Fitting a nanobody to a DivIVA domain-containing protein

A surface that mixes hydrophobic side chains, charges and exposed backbone sets a binder a hard problem: it must bury the greasy parts while giving the polar groups partners to replace the water they lose. The site considered here, on a DivIVA domain-containing protein from Micromonosporaceae, spreads such a mixture over helices, strands and a loop.

The target sequence is: MSRDFVVVLRGYNRAEVDQVVALAEEALASGNSVSQAAARTAISEAGFSVALRGYDRGEVDQELARLLEKLG

The starting binder, a nanobody (VHH), is: QLQLVESGGGLVQAGGSLRLSCTASGFALYMGWFRQGPGKEREFVASINSYSGSTYYADSVKGRFTISRDNAKNTLYLQMNSLKSEDTAVYYCAATNRWGYRFEPEYDYWGKGTRVTVSS

Predicted structure:
């Protein structure tokens, strides 16, 4: 559920969100503490450009918060 | 709900210093300070990312104000030095758990404010 973001008008740029999510998932799968620390920083500092057809902001925010908790 | 309580406001002479505190009831992605002077719109002062520690400042306060956070206490600080009369305002602590667009986070939680008066 958490990976299928709804596409809306003027949402978050999908490629940018996908890159951040992929980074987090790779770090979690690796179990490497250095990779997980880097992912926490990258996710926490992420900001997204607006896209005409982008991901729903609420759903992305919720998933990023969930990923940060797991990286903790 | 995240609750924010500011303290440390007061009367100070121009050129003086003051330290504001904001105690939060929980963790937030970004915390920051805003202010509203008499007859003015609320304006951004400073913010800090709770995970990375990166700080951001309005041009009008850069070099004079320092934002910091004590993660163990969930407390945000604003050290205000070289105060000027135009710094007179009610200062609000704010917080958000939203990422937002590249420019600025959108803040959802607000304190009631603490008044700072800078006399000349």

Residues are numbered sequentially along each chain, not by an antibody scheme, and every substitution is in the binder. All structures and changes in binding are computed predictions, not measurements.

Trial 1 makes the substitutions L29R and R98S in the starting design, which has no reliable docked position from which to read contacts. The binder bearing both is predicted to engage the target far more tightly and becomes the best design so far. R29 hydrogen-bonds to the backbone of target S44, while S98 only grazes target Y12, R57 and D61. The new bond may help, as may removing a bulky positive charge near target R57, but their effects cannot be separated.

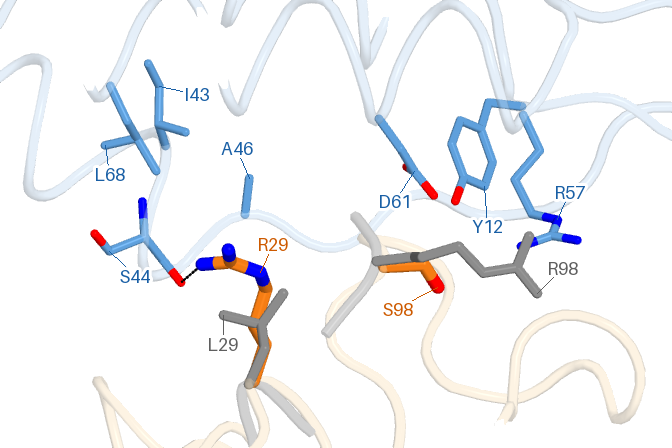
L29R and R98S near target Y12, S44, R57 and D61, with the old binder laid onto the new pose, old side chains gray, new ones orange and target residues blue. The close-ups each come from a single predicted structure, whose polar contacts are dashed; the description keeps to bonds found in a majority of the models.

Trial 2 tests Y101I, replacing a ring that rests on target loop residues G47 and F48. Engineered into the best design so far, it greatly loosens predicted binding. I101 keeps only the contact with target G47, and binder Y30 and N49 each lose a contact. A flat ring probably covers this loop better than a branched chain.

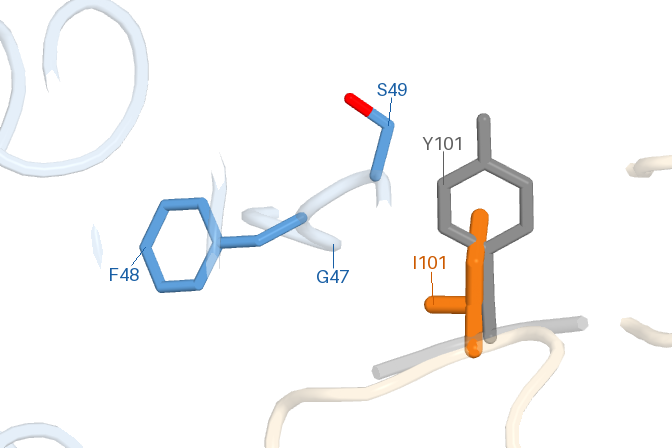
Y101I beside target G47, F48 and S49.

Trial 3 tests P105D, where the proline just brushes target R57. Benchmarked against the best design so far, the variant ranks far higher for predicted binding and is carried forward. D105 forms a salt bridge with this helical arginine, the likely source of the gain. Binder Y51 also gains contact with target E45, and the backbone of binder W99 bonds to target D61.

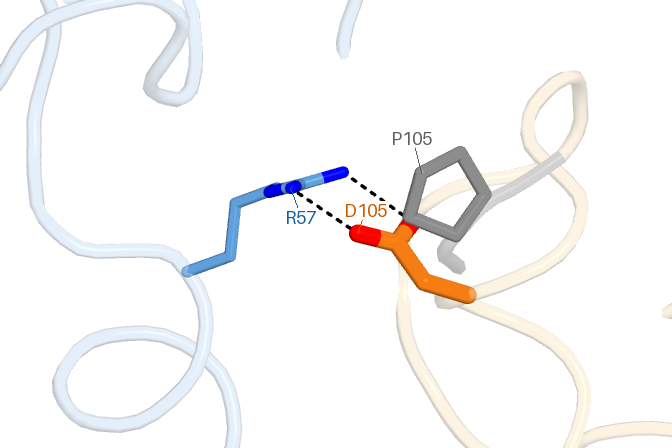
P105D beside target R57.

Trial 4 tests R29D, replacing the arginine bonded to the backbone of target S44. The predicted outcome, relative to the best design so far, is a large loss. No dependable complex emerges. A plausible reason is that aspartate cannot donate a hydrogen bond to a backbone carbonyl and brings negative charge near target E45.

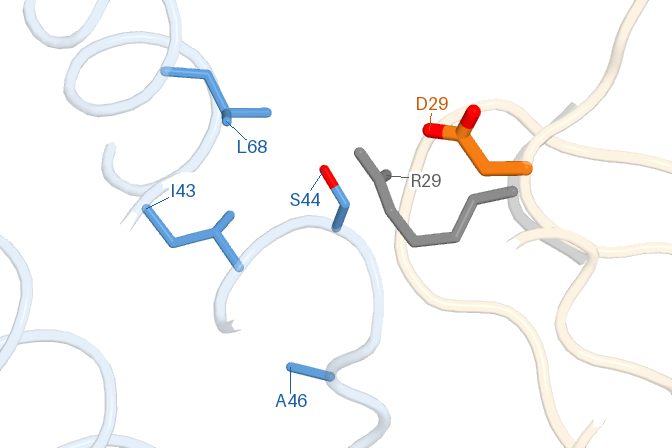
R29D, laid onto the earlier design's pose, near target I43, S44 and A46.

Trial 5 tests W99F. The tryptophan nestles among target Y12, I43, A46, F48, D61, L64 and L68 and hydrogen-bonds to the backbone of target I43, while its own backbone bonds to target F48 and D61. With W99F included, the binder is expected to fall far short of the best design so far. F99 retains most of these contacts but loses target L68 and the bond to I43, and binder Y30 and Y101 each lose a loop contact. The pocket seems to need the reach and NH donor of the indole ring.

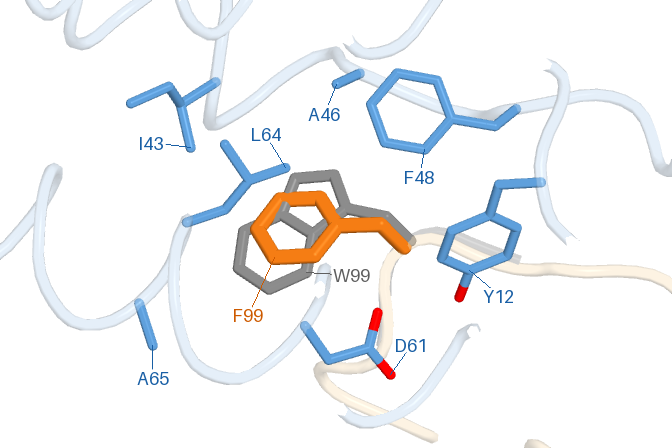
W99F among target Y12, I43, F48, D61 and L64.

Trial 6 combines R29N and Y101S, replacing the residues that bond to target S44 and cover target G47 and F48. This binder is predicted to engage the target far less tightly than the best design so far, and its placement is uncertain. Both shorter side chains may fail to reach their partners, though neither can be blamed alone.

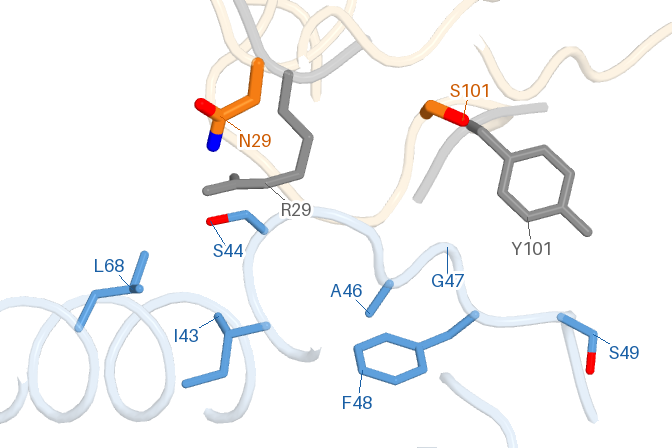
R29N and Y101S with target S44, G47, F48 and S49.

Trial 7 pairs S52T with Y101I, where the serine touches target E45 and the tyrosine lies on target G47 and F48. Engineered into the best design so far, the pair greatly loosens modelled binding. Both new residues keep those contacts, and binder F103 and E106 gain others, although binder N49 no longer leans on target E45. The contacts do not readily explain the loss, but trial 2 makes Y101I the likelier cause.

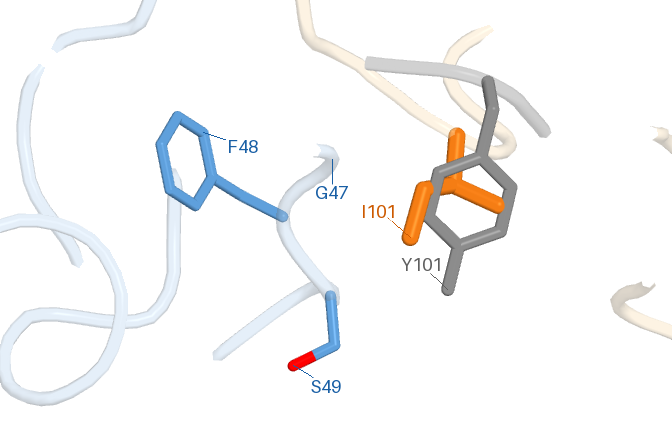
Y101I beside target G47, F48 and S49.

Trial 8 tests Y30I, replacing a tyrosine that touches target G47 and hydrogen-bonds to the backbone of target A46 and G47. The variant ranks about equally with the best design so far for predicted binding, and Y30 is retained. I30 makes no lasting contact, but binder R29 gains a bond to the backbone of target A46, which may compensate. A residue can look well connected and still be replaceable.

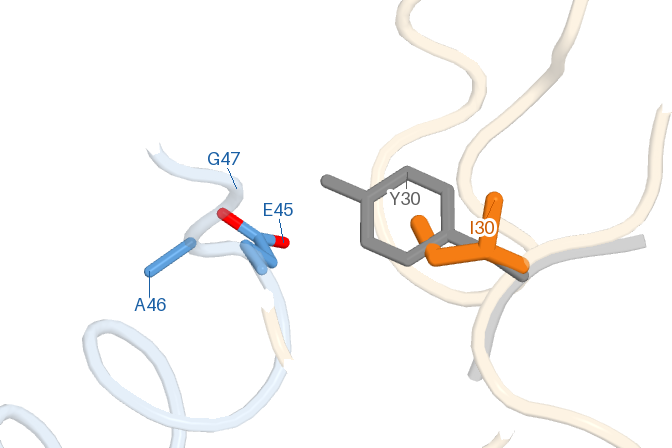
Y30I near target E45, A46 and G47.

Trial 9 combines Y51S and W99D, where the tyrosine lies against target S44 and E45 and the tryptophan fills the pocket. Against the best design so far, the computed outcome is a large loss, with no trustworthy pose. Aspartate would put a charge among hydrophobic residues and beside target D61, a likely penalty, though losing the Y51 ring may contribute.

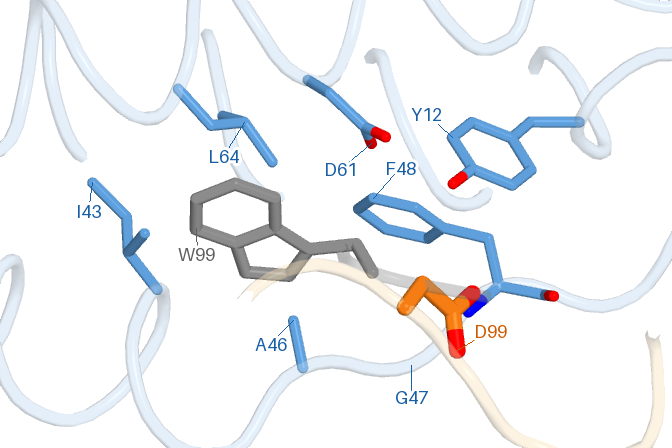
W99D, laid onto the earlier design's pose, among target I43, F48, D61 and L64.

Trial 10 tests Y51Q, changing only the ring that meets the target helix at S44 and E45. With it, the binder is expected to underperform the best design so far by a wide margin. Q51 scarcely reaches target S44, and binder R29 loses its bond there. The ring may therefore both cover the helix and help position R29.

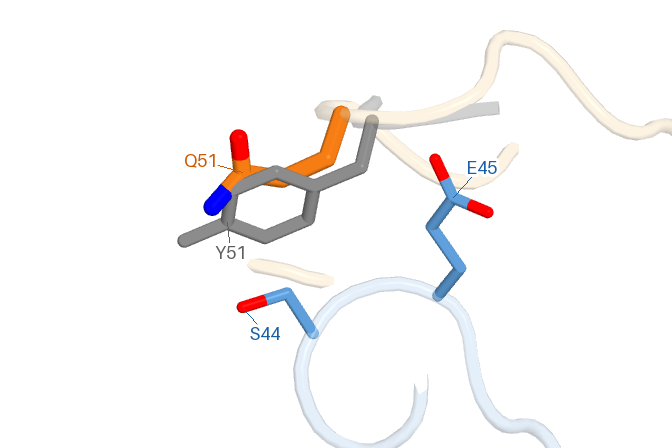
Y51Q beside target S44 and E45.

Trial 11 combines R29S and D105E, altering the partners of target S44 and R57, respectively. This binder is predicted to engage the target far less tightly than the best design so far. E105 keeps the salt bridge, whereas S29 has no stable contact. Binder Y30 loses target G47, binder N49 shifts its bond from target E45 to S44, and binder E106 approaches the like charge of target D61. Losing the arginine is a plausible cause, but the longer glutamate could also shift the interface.

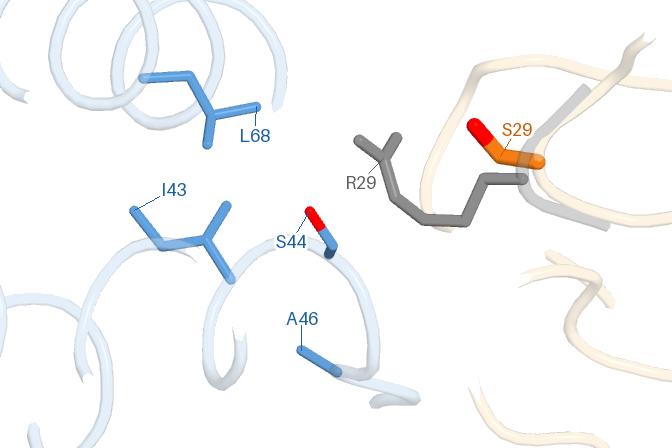
R29S near target I43, S44 and A46.

Trial 12 tests G100W, at a glycine whose backbone hydrogen-bonds to target Y12. Placed in the best design so far, it sharply loosens predicted binding and leaves no well-defined complex. There is probably no room for an indole against the target's strands, or the binder loop may need a conformation that favors glycine.

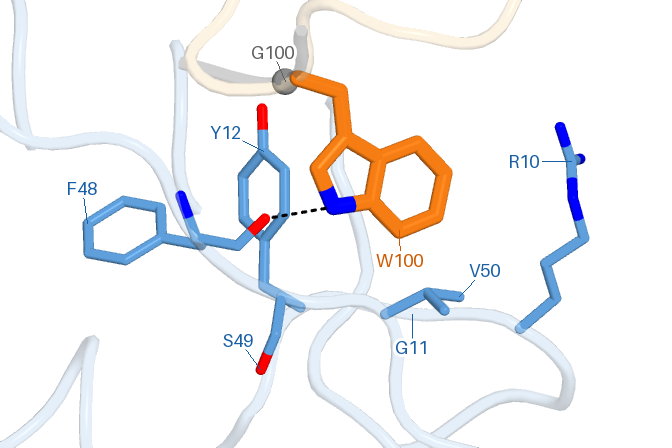
G100W near target R10, G11, Y12, F48, S49 and V50.

Trial 13 tests N49I, replacing an asparagine that touches target E45 and hydrogen-bonds to its backbone. The variant ranks far below the best design so far for predicted binding and cannot be placed reliably. Isoleucine has no polar side-chain group, so it may leave that backbone covered but unpaired.

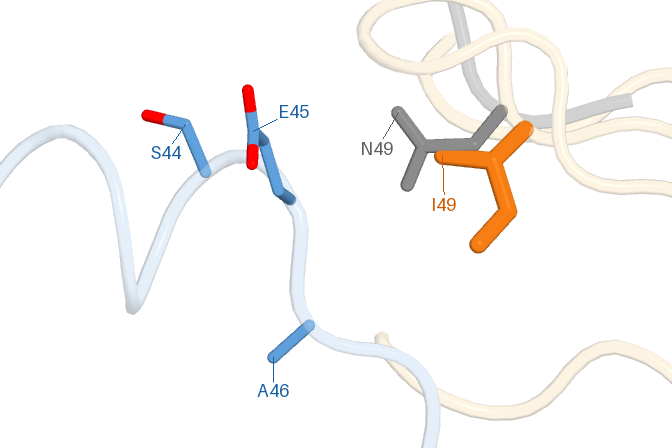
N49I near target S44, E45 and A46.

Trial 14 tests E106R, reversing the charge of a residue that lies against target R57 and forms a salt bridge with it. Relative to the best design so far, the predicted outcome is a gain, and the substitution is kept. R106 still touches target R57 but now pairs with target D61. Binder S98 gains hydrogen bonds to target Y12 and D61, and binder W99 reaches target A65, while binder Y51 loses target E45. The benefit probably comes from giving each target charge its own partner, since binder D105 already serves R57.

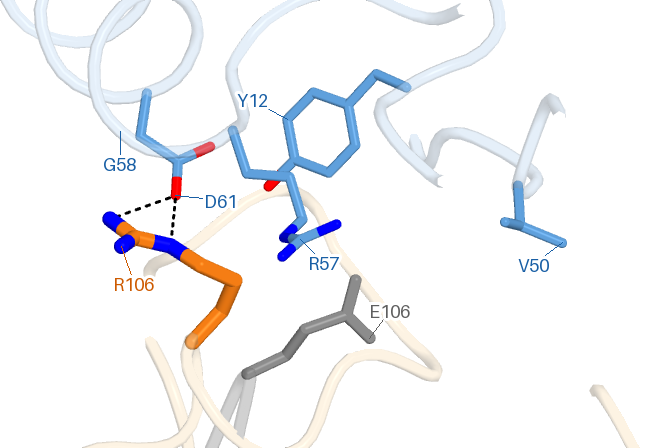
E106R near target Y12, R57 and D61.

Trial 15 combines Y51L and S52Y, at residues touching target S44 and E45, respectively. With both included, the binder is expected to lag far behind the best design so far. Y52 spreads over target T41, S44 and E45, but L51 makes no persistent contact and binder N49 stops packing against target E45. A ring at position 52 apparently does not make up for one at 51, though either change could be harmful.

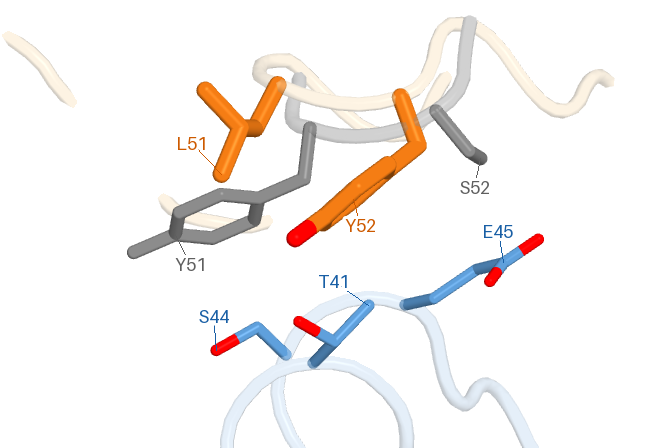
Y51L and S52Y beside target T41, S44 and E45.

Trial 16 tests S98L, replacing the serine bonded to target Y12 and D61. The binder bearing it is predicted to engage the target far less tightly than the best design so far, with no settled pose. Leucine lacks the hydroxyl and probably crowds this polar spot, as the starting arginine may have done.

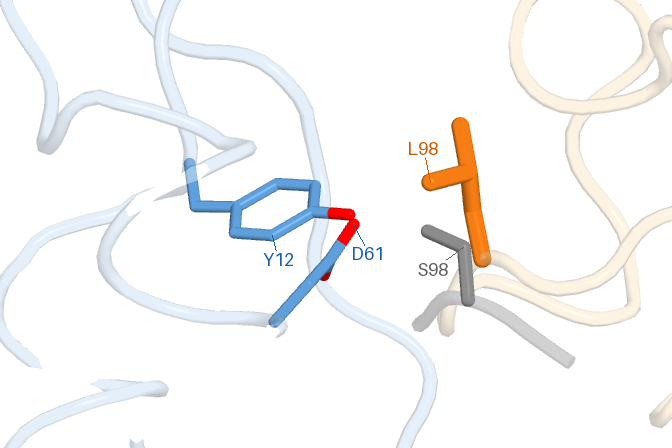
S98L beside target Y12 and D61.

Trial 17 repeats W99F with R106 present, where the tryptophan still bonds to target I43 and now also touches target A65. Engineered into the best design so far, it again greatly loosens predicted binding, this time leaving no credible pose. The improved charge pairing apparently cannot offset the loss of the indole.

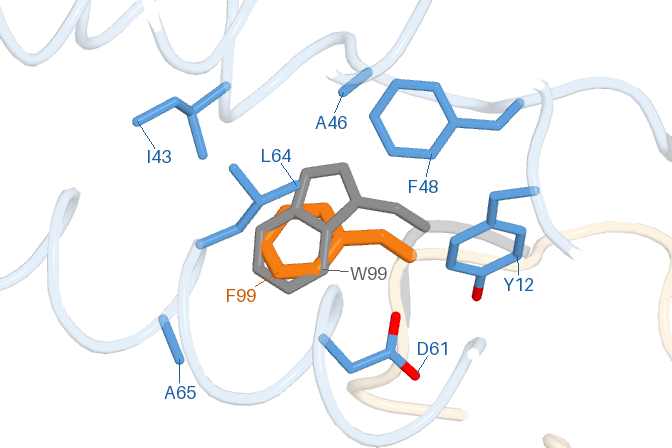
W99F among target I43, F48, D61, L64 and A65.

The best design overall comes from trial 14. It carries L29R, R98S, P105D and E106R, ranks far above the start for predicted binding, and has a confidently modelled interface.

Its sequence is: QLQLVESGGGLVQAGGSLRLSCTASGFARYMGWFRQGPGKEREFVASINSYSGSTYYADSVKGRFTISRDNAKNTLYLQMNSLKSEDTAVYYCAATNSWGYRFEDRYDYWGKGTRVTVSS

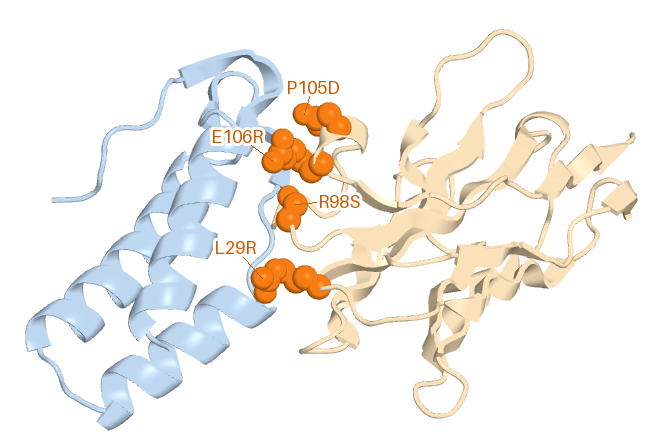
The whole final complex, with the target pale blue, the binder pale orange and the side chains from L29R, R98S, P105D and E106R as orange spheres.

For this target, the predictions favor a tryptophan at binder position 99, filling the pocket around target I43, F48, L64 and L68 and bonding to the backbone. Around it they favor a small polar serine at 98, glycine at 100 and tyrosine at 101 over the target loop. Aspartate at binder 105 and arginine at 106 complement target R57 and D61. Along target S44 and E45, the preferred binder residues are the hydrogen-bond donors R29 and N49 and the aromatic Y51. Binder position 30 tolerates isoleucine, while S52 and F103 make contacts whose value is not tested separately. The changes to avoid are bulk at 98 or 100, a smaller ring at 99, loss of the ring at 51 or 101, an acid at 29 and a branched hydrophobic side chain at 49.